# Reading a nanobody interface on a TonB C-terminal domain-containing protein

The target, a TonB C-terminal domain-containing protein from unclassified Deltaproteobacteria: MNRKPMTAALFALLTVSLLGTAAQADDLAQAIRSSVRSHQPAIAACYKAALAEQPTLEGKLVVRFVLGAGGETTDVQLENSTLGSVALEACVANLVEDWTFEDAGAPNGTVVSYPFVFKVDMELAQE

The starting binder, a 123-residue nanobody (VHH): QVQLVETGGGLVQAGGSLRLSCAASGSISSIRNMGWFRQAPGKEREFVATIFRRVILTYYADSVKGRFTISRDNGKNMVYLQMHSLKPEDTAIYYCAAIRGYLLTSPDDADYWGQGTQVTVSS

The predicted pose of the binder on its target:
């Protein structure tokens, strides 16, 4: 004697409202990535300067920051780093501290953790 | 204008510990980096350690790495140098320094200096 639970149909109807929140988070993440990419020339200049001191320098730097109501960066922290270069870390952190994300439309208090990856270009190594 | 005031210097035996403090006041919003330098008699002023105001990032001279720790208290605009395993070679006047620029590892980088505090390590 098998009876289907009547409550299963009601729970299926209640799940629809969650999709809008995930879509808004994806749009925000893409806006932040686009804004960071617009600063790539300055980040590349940081890397070029650090390579003059450490020619084989490579690694990953995760920078964490909080966005204010006007898109200004606050609470800039180095969350994780494999670089071993204080000069590169310092250069990137100072750039991020000066950035604003006004066009991203982020709510006040949005936390961002952004990975910067630094690799020596294999094409440059061929000379 | 920025004023830097060092405290905590003194006489200590080799192997001992001291903690230096630097209080920053004035127009400090433009300061990105603070640190410590030292000058032994007859020598040039040399880099010891540096720390950023907002970013958790520190840098040390090789001669003090593992023995000295730089830290900060942003609520009080203080920077500290905790010194352990002190050697007679650490005897110097220790200066707090600050910079508006990115990295403070040379005396020529500094925008502001304190008056210094004497550290004397006896053998």
């Amino acid at each position: 004697m098998n009876r289907k639970p009547m409550t299963a149909a009601l729970f299926a109807l209640l799940t629809v409202s969650l999709l809008g929140t995930a879509a808004q988070a994806d749009d925000l993440a893409q806006a932040i990535r686009s804004s960071v990419r617009s600063h790539q020339p300055a980040i590349a200049a940081c890397y070029k300067a650090a390579l003059a001191e450490q020619p084989t320098l490579e690694g990953k730097l995760v920078v964490r920051f909080v966005l204010g109501a006007g898109g200004e960066t606050t609470d800039v922290q180095l969350e994780n780093s494999t670089l071993g270069s204080v000069a590169l870390e310092a250069c990137v952190a100072n750039l991020v501290e000066d950035w604003t994300f006004e066009d991203a439309g982020a709510p006040n208090g949005t936390v961002v953790s952004y990975p910067f990856v630094f690799k020596v270009d294999m094409e440059l190594a061929q000379e | 204008q920025v004023q830097l005031v060092e405290t905590g210097g003194g006489l200590v035996q080799a192997g001992g510990s001291l903690r230096l403090s630097c209080a920053a006041s004035g127009s400090i919003s433009s300061i990105r980096n603070m640190g410590w330098f030292r000058q032994a008699p007859g020598k040039e002023r040399e880099f010891v350690a540096t720390i950023f105001r907002r970013v958790i990032l520190t840098y040390y001279a090789d001669s003090v790495k593992g023995r000295f720790t730089i830290s900060r208290d942003n609520g009080k605009n203080m920077v500290y140098l905790q010194m352990h395993s002190l050697k007679p070679e650490d005897t110097a006047i220790y200066y707090c320094a600050a910079i508006r620029g990115y990295l403070l590892t040379s005396p020529d980088d500094a925008d502001y200096w304190g008056q210094g505090t004497q550290v004397t390590v006896s053998s």

The site on the target has a helical part (V86, A87, A90, C91, A93, N94, L95, E97 and D98), the strand residues Q77 and L78, and the loop residues D75 and V76. Numbering is sequential along each chain and follows no antibody scheme.

Nothing here has been measured: all structures and binding outcomes are computed. Each mutant is made from the current lead, the best design so far, and compared with it. We begin with the starting nanobody, which has no reliable placement on the target.

## 1. I99S

Given I99S, predicted binding rises. This CDR3 change replaces a branched hydrophobic side chain with a small polar one. The binder's S99 makes no lasting contact with the target, so the benefit may be indirect, perhaps through the shape of the loop. The mutant becomes the current lead.

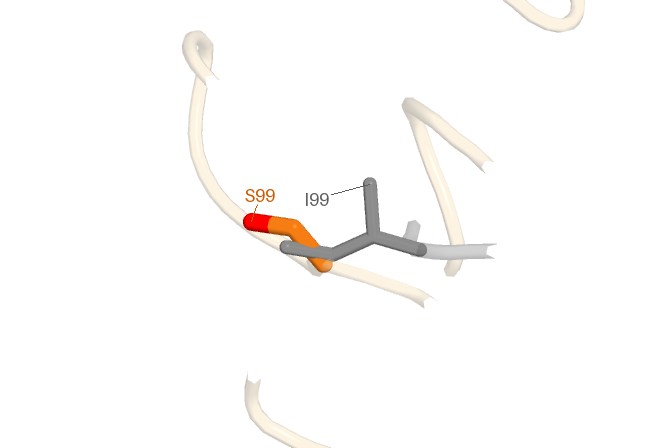
I99S, with no target residue near enough to draw; in the close-ups, old side chains are gray, new ones orange and target residues blue. Only one of the repeated predictions is pictured each time, with dashes for its possible hydrogen bonds; only those that persist from model to model count as bonds in the text.

## 2. N33V

The change is N33V, and the computed outcome is a large improvement. Neither asparagine nor valine at this CDR1 position holds a contact with the target. Elsewhere, though, the binder's L57 now rests against the target's A90. Valine may help arrange the loops that do touch the site. N33V is carried forward.

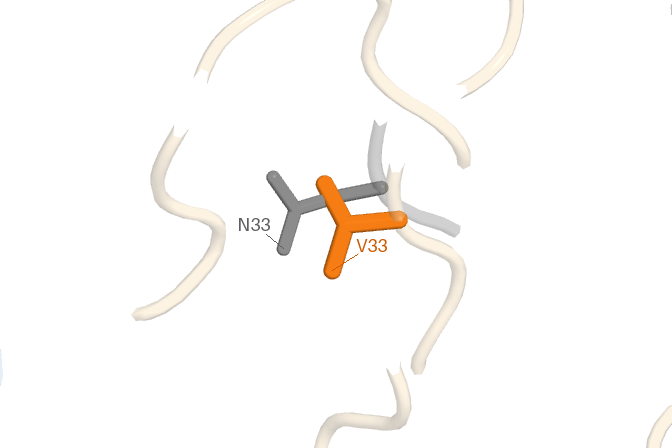
N33V, with no target residue close enough to be shown.

## 3. R32F

With R32F built in, the binder is expected to be a much looser partner. In the current lead, R32 of CDR1 forms a salt bridge with the target's D98. Phenylalanine offers that carboxylate neither charge nor a hydrogen bond, which plausibly explains why the mutant has no dependable pose. R32 stays.

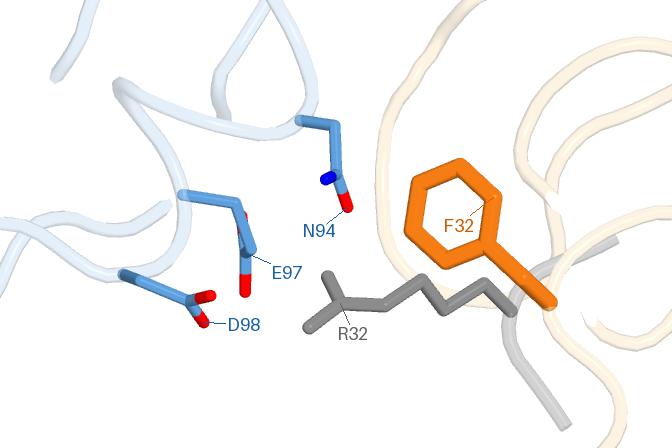
R32F beside the target's N94, E97 and D98.

## 4. Y59W

Predicted binding drops sharply with Y59W. The binder's Y59, in CDR2, lies against the target's V86 and hydrogen-bonds to its E89. With tryptophan, the complex can no longer be placed with confidence. The larger ring system, which also lacks the hydroxyl, probably fits this spot poorly. The current lead keeps Y59.

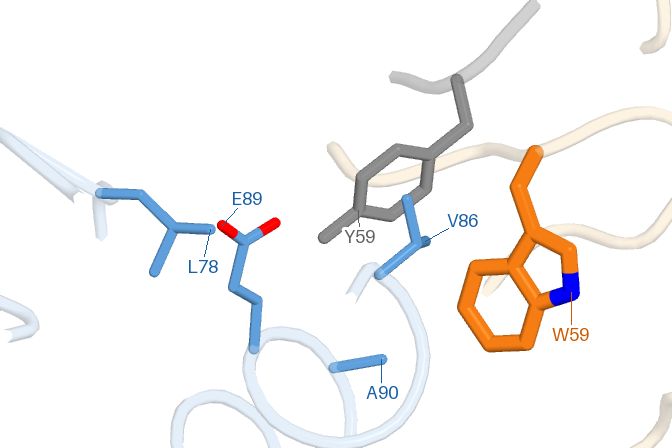
Y59W with the target's L78, V86, E89 and A90.

## 5. R32Y + V55I

For R32Y + V55I, the modelled outcome is a steep decline. The binder's Y32 only grazes the target's N94, and the salt bridge to D98 is gone. In CDR2, V55 sits against the target's V76, A93, N94 and E97, and isoleucine keeps all but N94. The binder's Y59 gains packing against the target's E89.

The two changes cannot be separated, although R32F makes the lost arginine a reasonable suspect. Neither is kept.

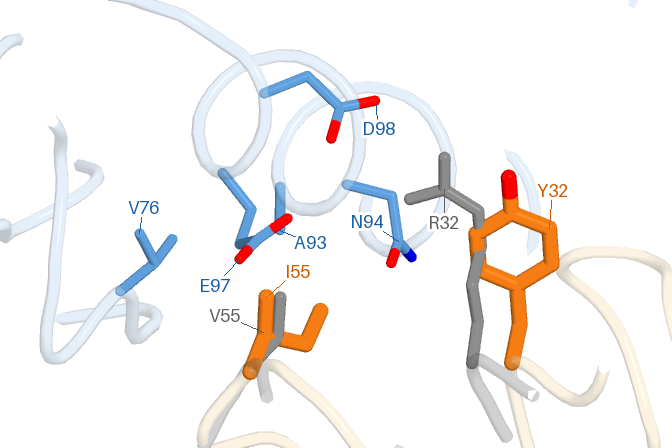
V55I and R32Y among the target's V76, A93, N94, E97 and D98.

## 6. R54S + L103I

If R54S + L103I is introduced, the target is predicted to find a far looser partner. R54, in CDR2, lies along the target's E97 and forms a salt bridge with it. L103, in CDR3, covers the target's V86 and A87. Serine removes the charge, while isoleucine moves the branch point closer to the backbone. Either could account for the mutant's uncertain pose, and both are dropped.

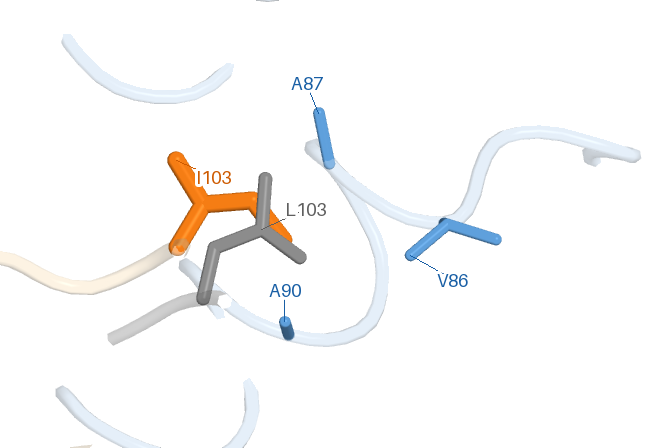
L103I near the target's V86, A87 and A90.

## 7. L103P

Given L103P, computed binding falls a long way. Where the binder's leucine meets the target's V86 and A87, the proline mutant yields no trustworthy arrangement. Proline has less reach and restricts the backbone, so it may both uncover this hydrophobic patch and distort CDR3. L103 remains.

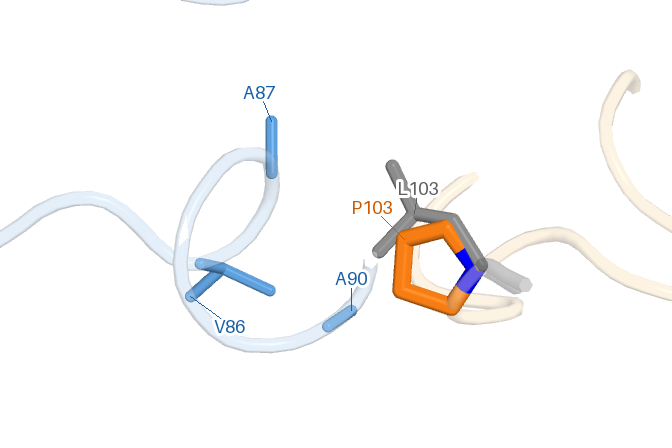
L103P opposite the target's V86, A87 and A90.

## 8. V55T + Y59K

Two changes are made in CDR2, V55T + Y59K, and the predicted result is a large decline. Threonine puts a hydroxyl where valine faces the target's V76, A93, N94 and E97. Lysine might in principle pair with the target's E89, but it gives up the ring that lies on V86. No reliable pose emerges. Weaker hydrophobic packing is a likely cause, though we cannot assign it to one position. The current lead stands.

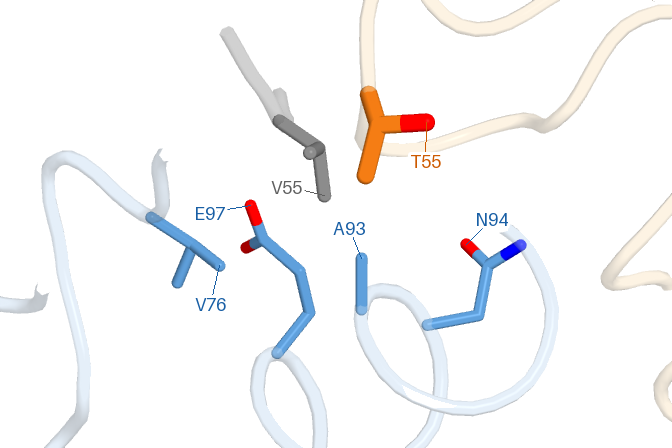
V55T with the target's V76, A93, N94 and E97.

## 9. I56E

I56E is expected to make the binder a much looser partner. In CDR2, I56 rests on the target's D75 and Q77, and its backbone hydrogen-bonds to the backbone of V76. Glutamate brings a negative charge close to the target's D75, and repulsion between the carboxylates is the natural reading. The change is not kept.

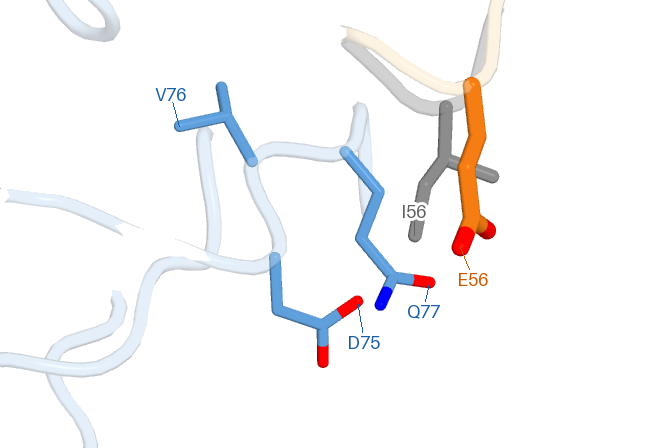
I56E next to the target's D75, V76 and Q77.

## 10. Y102F

With Y102F, predicted binding stays about level. The binder's Y102, in CDR3, lies across the target's C91, N94 and L95 and hydrogen-bonds to D98. Phenylalanine keeps the packing on C91 and N94 but loses L95 and the hydrogen bond. This suggests that the ring supplies most of the benefit and the hydroxyl little. With no gain, the current lead retains tyrosine.

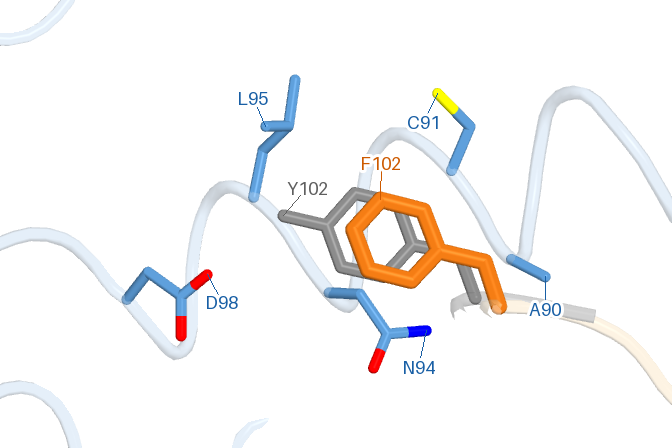
Y102F against the target's A90, C91, N94, L95 and D98.

## 11. Y102H

The change is Y102H, and the computed outcome is a decline. Histidine touches the target's N94 and makes a backbone hydrogen bond with it, but loses C91, L95 and D98. Since phenylalanine manages without L95 and D98, the smaller, more polar ring probably suffers from giving up hydrophobic contact around C91. Y102 stays.

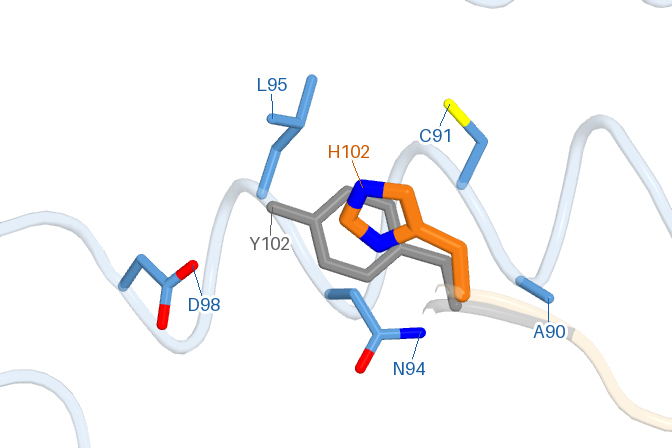
Y102H with the target's A90, C91, N94, L95 and D98.

## 12. F52W + I56R

If F52W + I56R is built into CDR2, the target is predicted to find a tighter partner. The binder's F52 touches the target's A90 and N94, whereas W52 covers V86 and A90, a hydrophobic pair suited to a broad ring. R56 forms a salt bridge with the target's D75 while preserving the Q77 packing and the backbone bond to V76. The binder's Y59 loses its hydrogen bond to the target's E89.

Both new side chains make chemical sense, but this mutant cannot show which earns the gain. The pair enters the current lead.

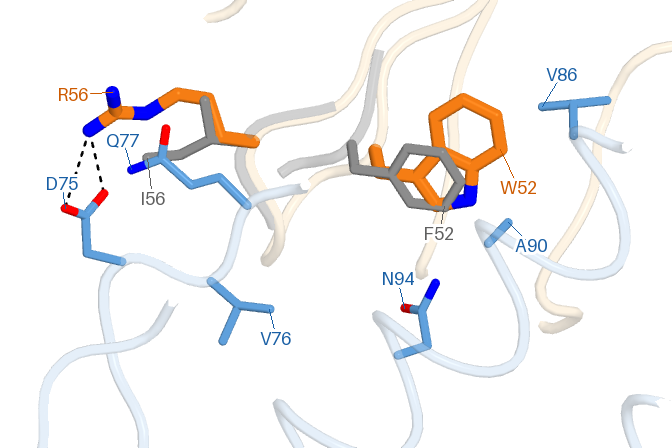
I56R and F52W with the target's D75, V76, Q77, V86, A90 and N94.

## 13. V55W + T105K

Modelled binding drops steeply with V55W + T105K, and the pose becomes unreliable. The binder's V55 now nestles against the target's V76, A93 and E97, where tryptophan may simply be too large. T105, in CDR3, only brushes the target's V86, and lysine adds length and charge there. Crowding at position 55 is plausible but not isolated. Neither change is retained.

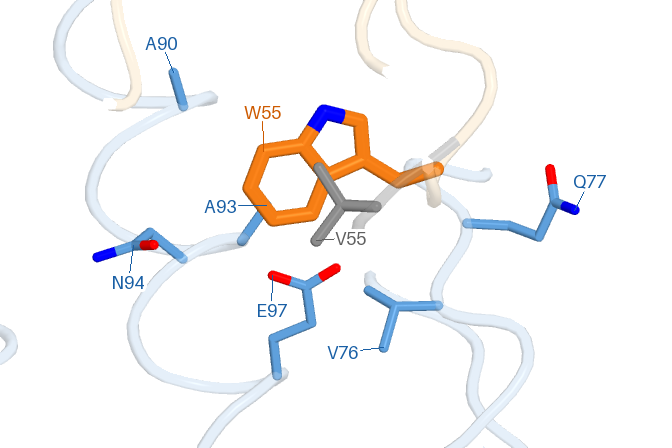
V55W among the target's V76, Q77, A90, A93, N94 and E97.

## 14. V55N

For V55N, the predicted outcome is a large decline. Valine's packing on the target's V76, A93 and E97 gives way to a complex with no settled arrangement. Here the position is changed alone, and a polar amide appears ill suited to the hydrophobic side chains of V76 and A93. Together with the earlier mutants, this points to a compact nonpolar residue. V55 is kept.

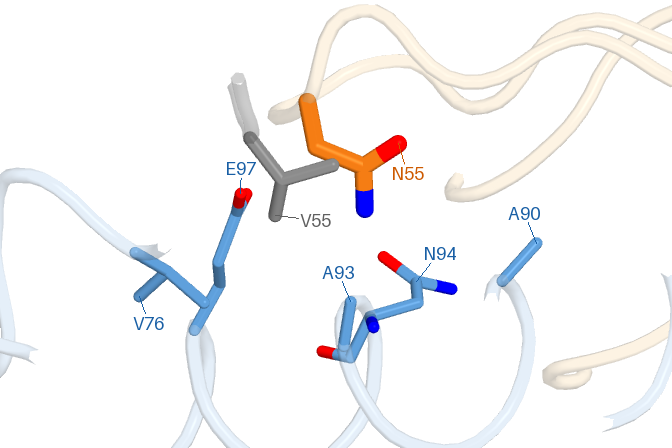
V55N facing the target's V76, A90, A93, N94 and E97.

## 15. Y102R

With Y102R, the binder is expected to be a far looser partner. Arginine might seem a match for the target's D98, yet it holds no steady contact, and tyrosine's packing on C91, N94 and L95 disappears.

The rest of the interface shifts too. The binder's R32 hydrogen-bonds to the backbone of the target's N94, G101 uses its own backbone to bond to N94, and Y59 regains the target's E89. Meanwhile the binder's V55 and L57 lose the target's A93 and A90, respectively. New polar contacts seem unable to replace the hydrophobic packing, and Y102 remains.

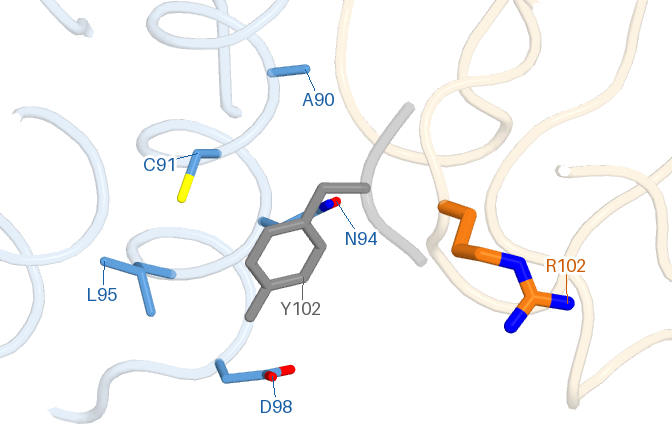
Y102R near the target's A90, C91, N94, L95 and D98.

## 16. R32H

Given R32H, predicted binding falls sharply. Histidine is shorter than arginine and mostly neutral, and it keeps no regular contact with the target. The salt bridge to the target's D98 is lost, as is the contact between the binder's Y102 and the target's L95. Like phenylalanine and tyrosine, histidine apparently lacks the reach and charge this position needs. R32 stays.

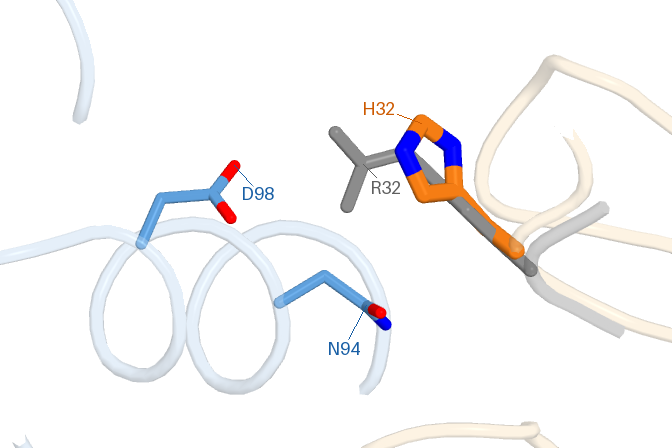
R32H beside the target's N94 and D98.

## 17. M34I + R56I

The changes are M34I + R56I, and the computed outcome is an improvement. Position 34, in CDR1, has no lasting target contact with either residue. Restoring I56 trades the salt bridge to the target's D75 for packing on it, while the Q77 contact and the backbone bond to V76 persist. The binder's R32 gains a hydrogen bond to the target's N94, and its R54 loses the salt bridge to E97.

The contacts do not clearly explain the gain, and neither change can take sole credit. We do learn that a positive charge at position 56 is dispensable. Both changes are carried forward.

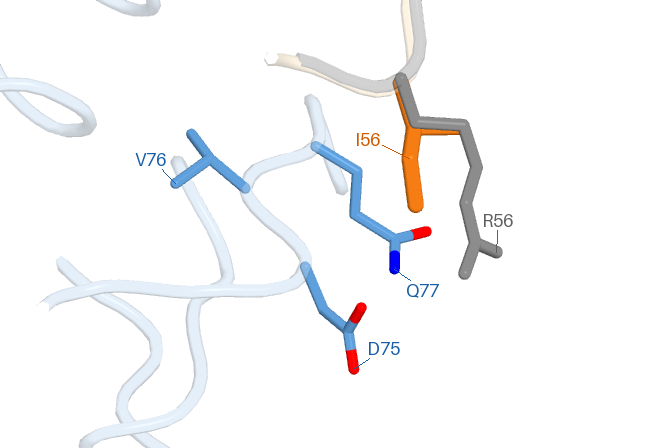
R56I alongside the target's D75, V76 and Q77.

## 18. L103Y

If L103Y is introduced, the target is predicted to find a looser partner. The binder's tyrosine touches the same target residues as leucine, V86 and A87, so the contacts alone do not account for the decline. Leucine's shape may simply fit better. The current lead is unchanged.

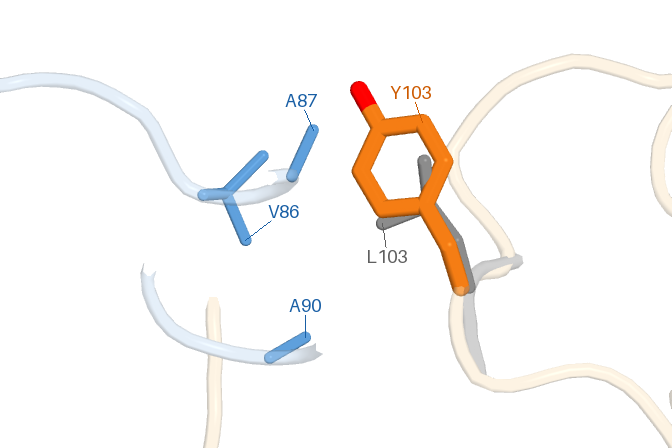
L103Y over the target's V86, A87 and A90.

## What this target asks of a binder

The best design is mutant 17, which differs from the start by N33V + M34I + F52W + I99S. It has a confidently modelled interface and is predicted to bind far better than the starting nanobody.

Its sequence: QVQLVETGGGLVQAGGSLRLSCAASGSISSIRVIGWFRQAPGKEREFVATIWRRVILTYYADSVKGRFTISRDNGKNMVYLQMHSLKPEDTAIYYCAASRGYLLTSPDDADYWGQGTQVTVSS

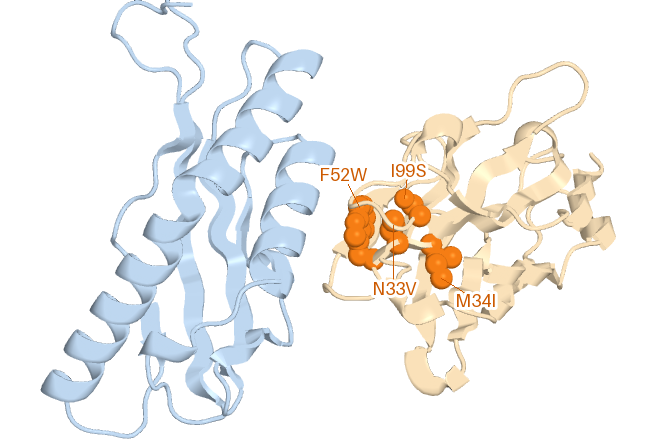
The whole final complex, with the target pale blue, the binder pale orange and side chains that differ from the start as orange spheres.

The predictions favor hydrophobic cover for the target's helical face. The binder's W52, Y59 and L103 gather around the target's V86, with W52 also reaching A90 and L103 reaching A87. The binder's L57 bridges the target's L78 and A90. Position 102 does best with a tyrosine or phenylalanine ring against the target's C91 and N94, and position 55 with a compact valine against V76, A93 and E97.

Among polar contacts, the clearest preference is for arginine at binder position 32, pairing with the target's D98 and hydrogen-bonding to N94. The binder's R54 lies against the target's E97, though its salt bridge is absent from the best design. Position 56 accepts isoleucine or arginine, both of which keep the backbone bond to the target's V76. Away from direct contact, V33 and S99 each improve predicted binding.

The predictions argue against an acid at binder position 56 beside the target's D75, rings in place of R32, a polar residue at 55, tryptophan at 59, histidine or arginine at 102, and proline or tyrosine at 103. Extra bulk at 55 also looks unfavorable, though it appears only alongside other changes.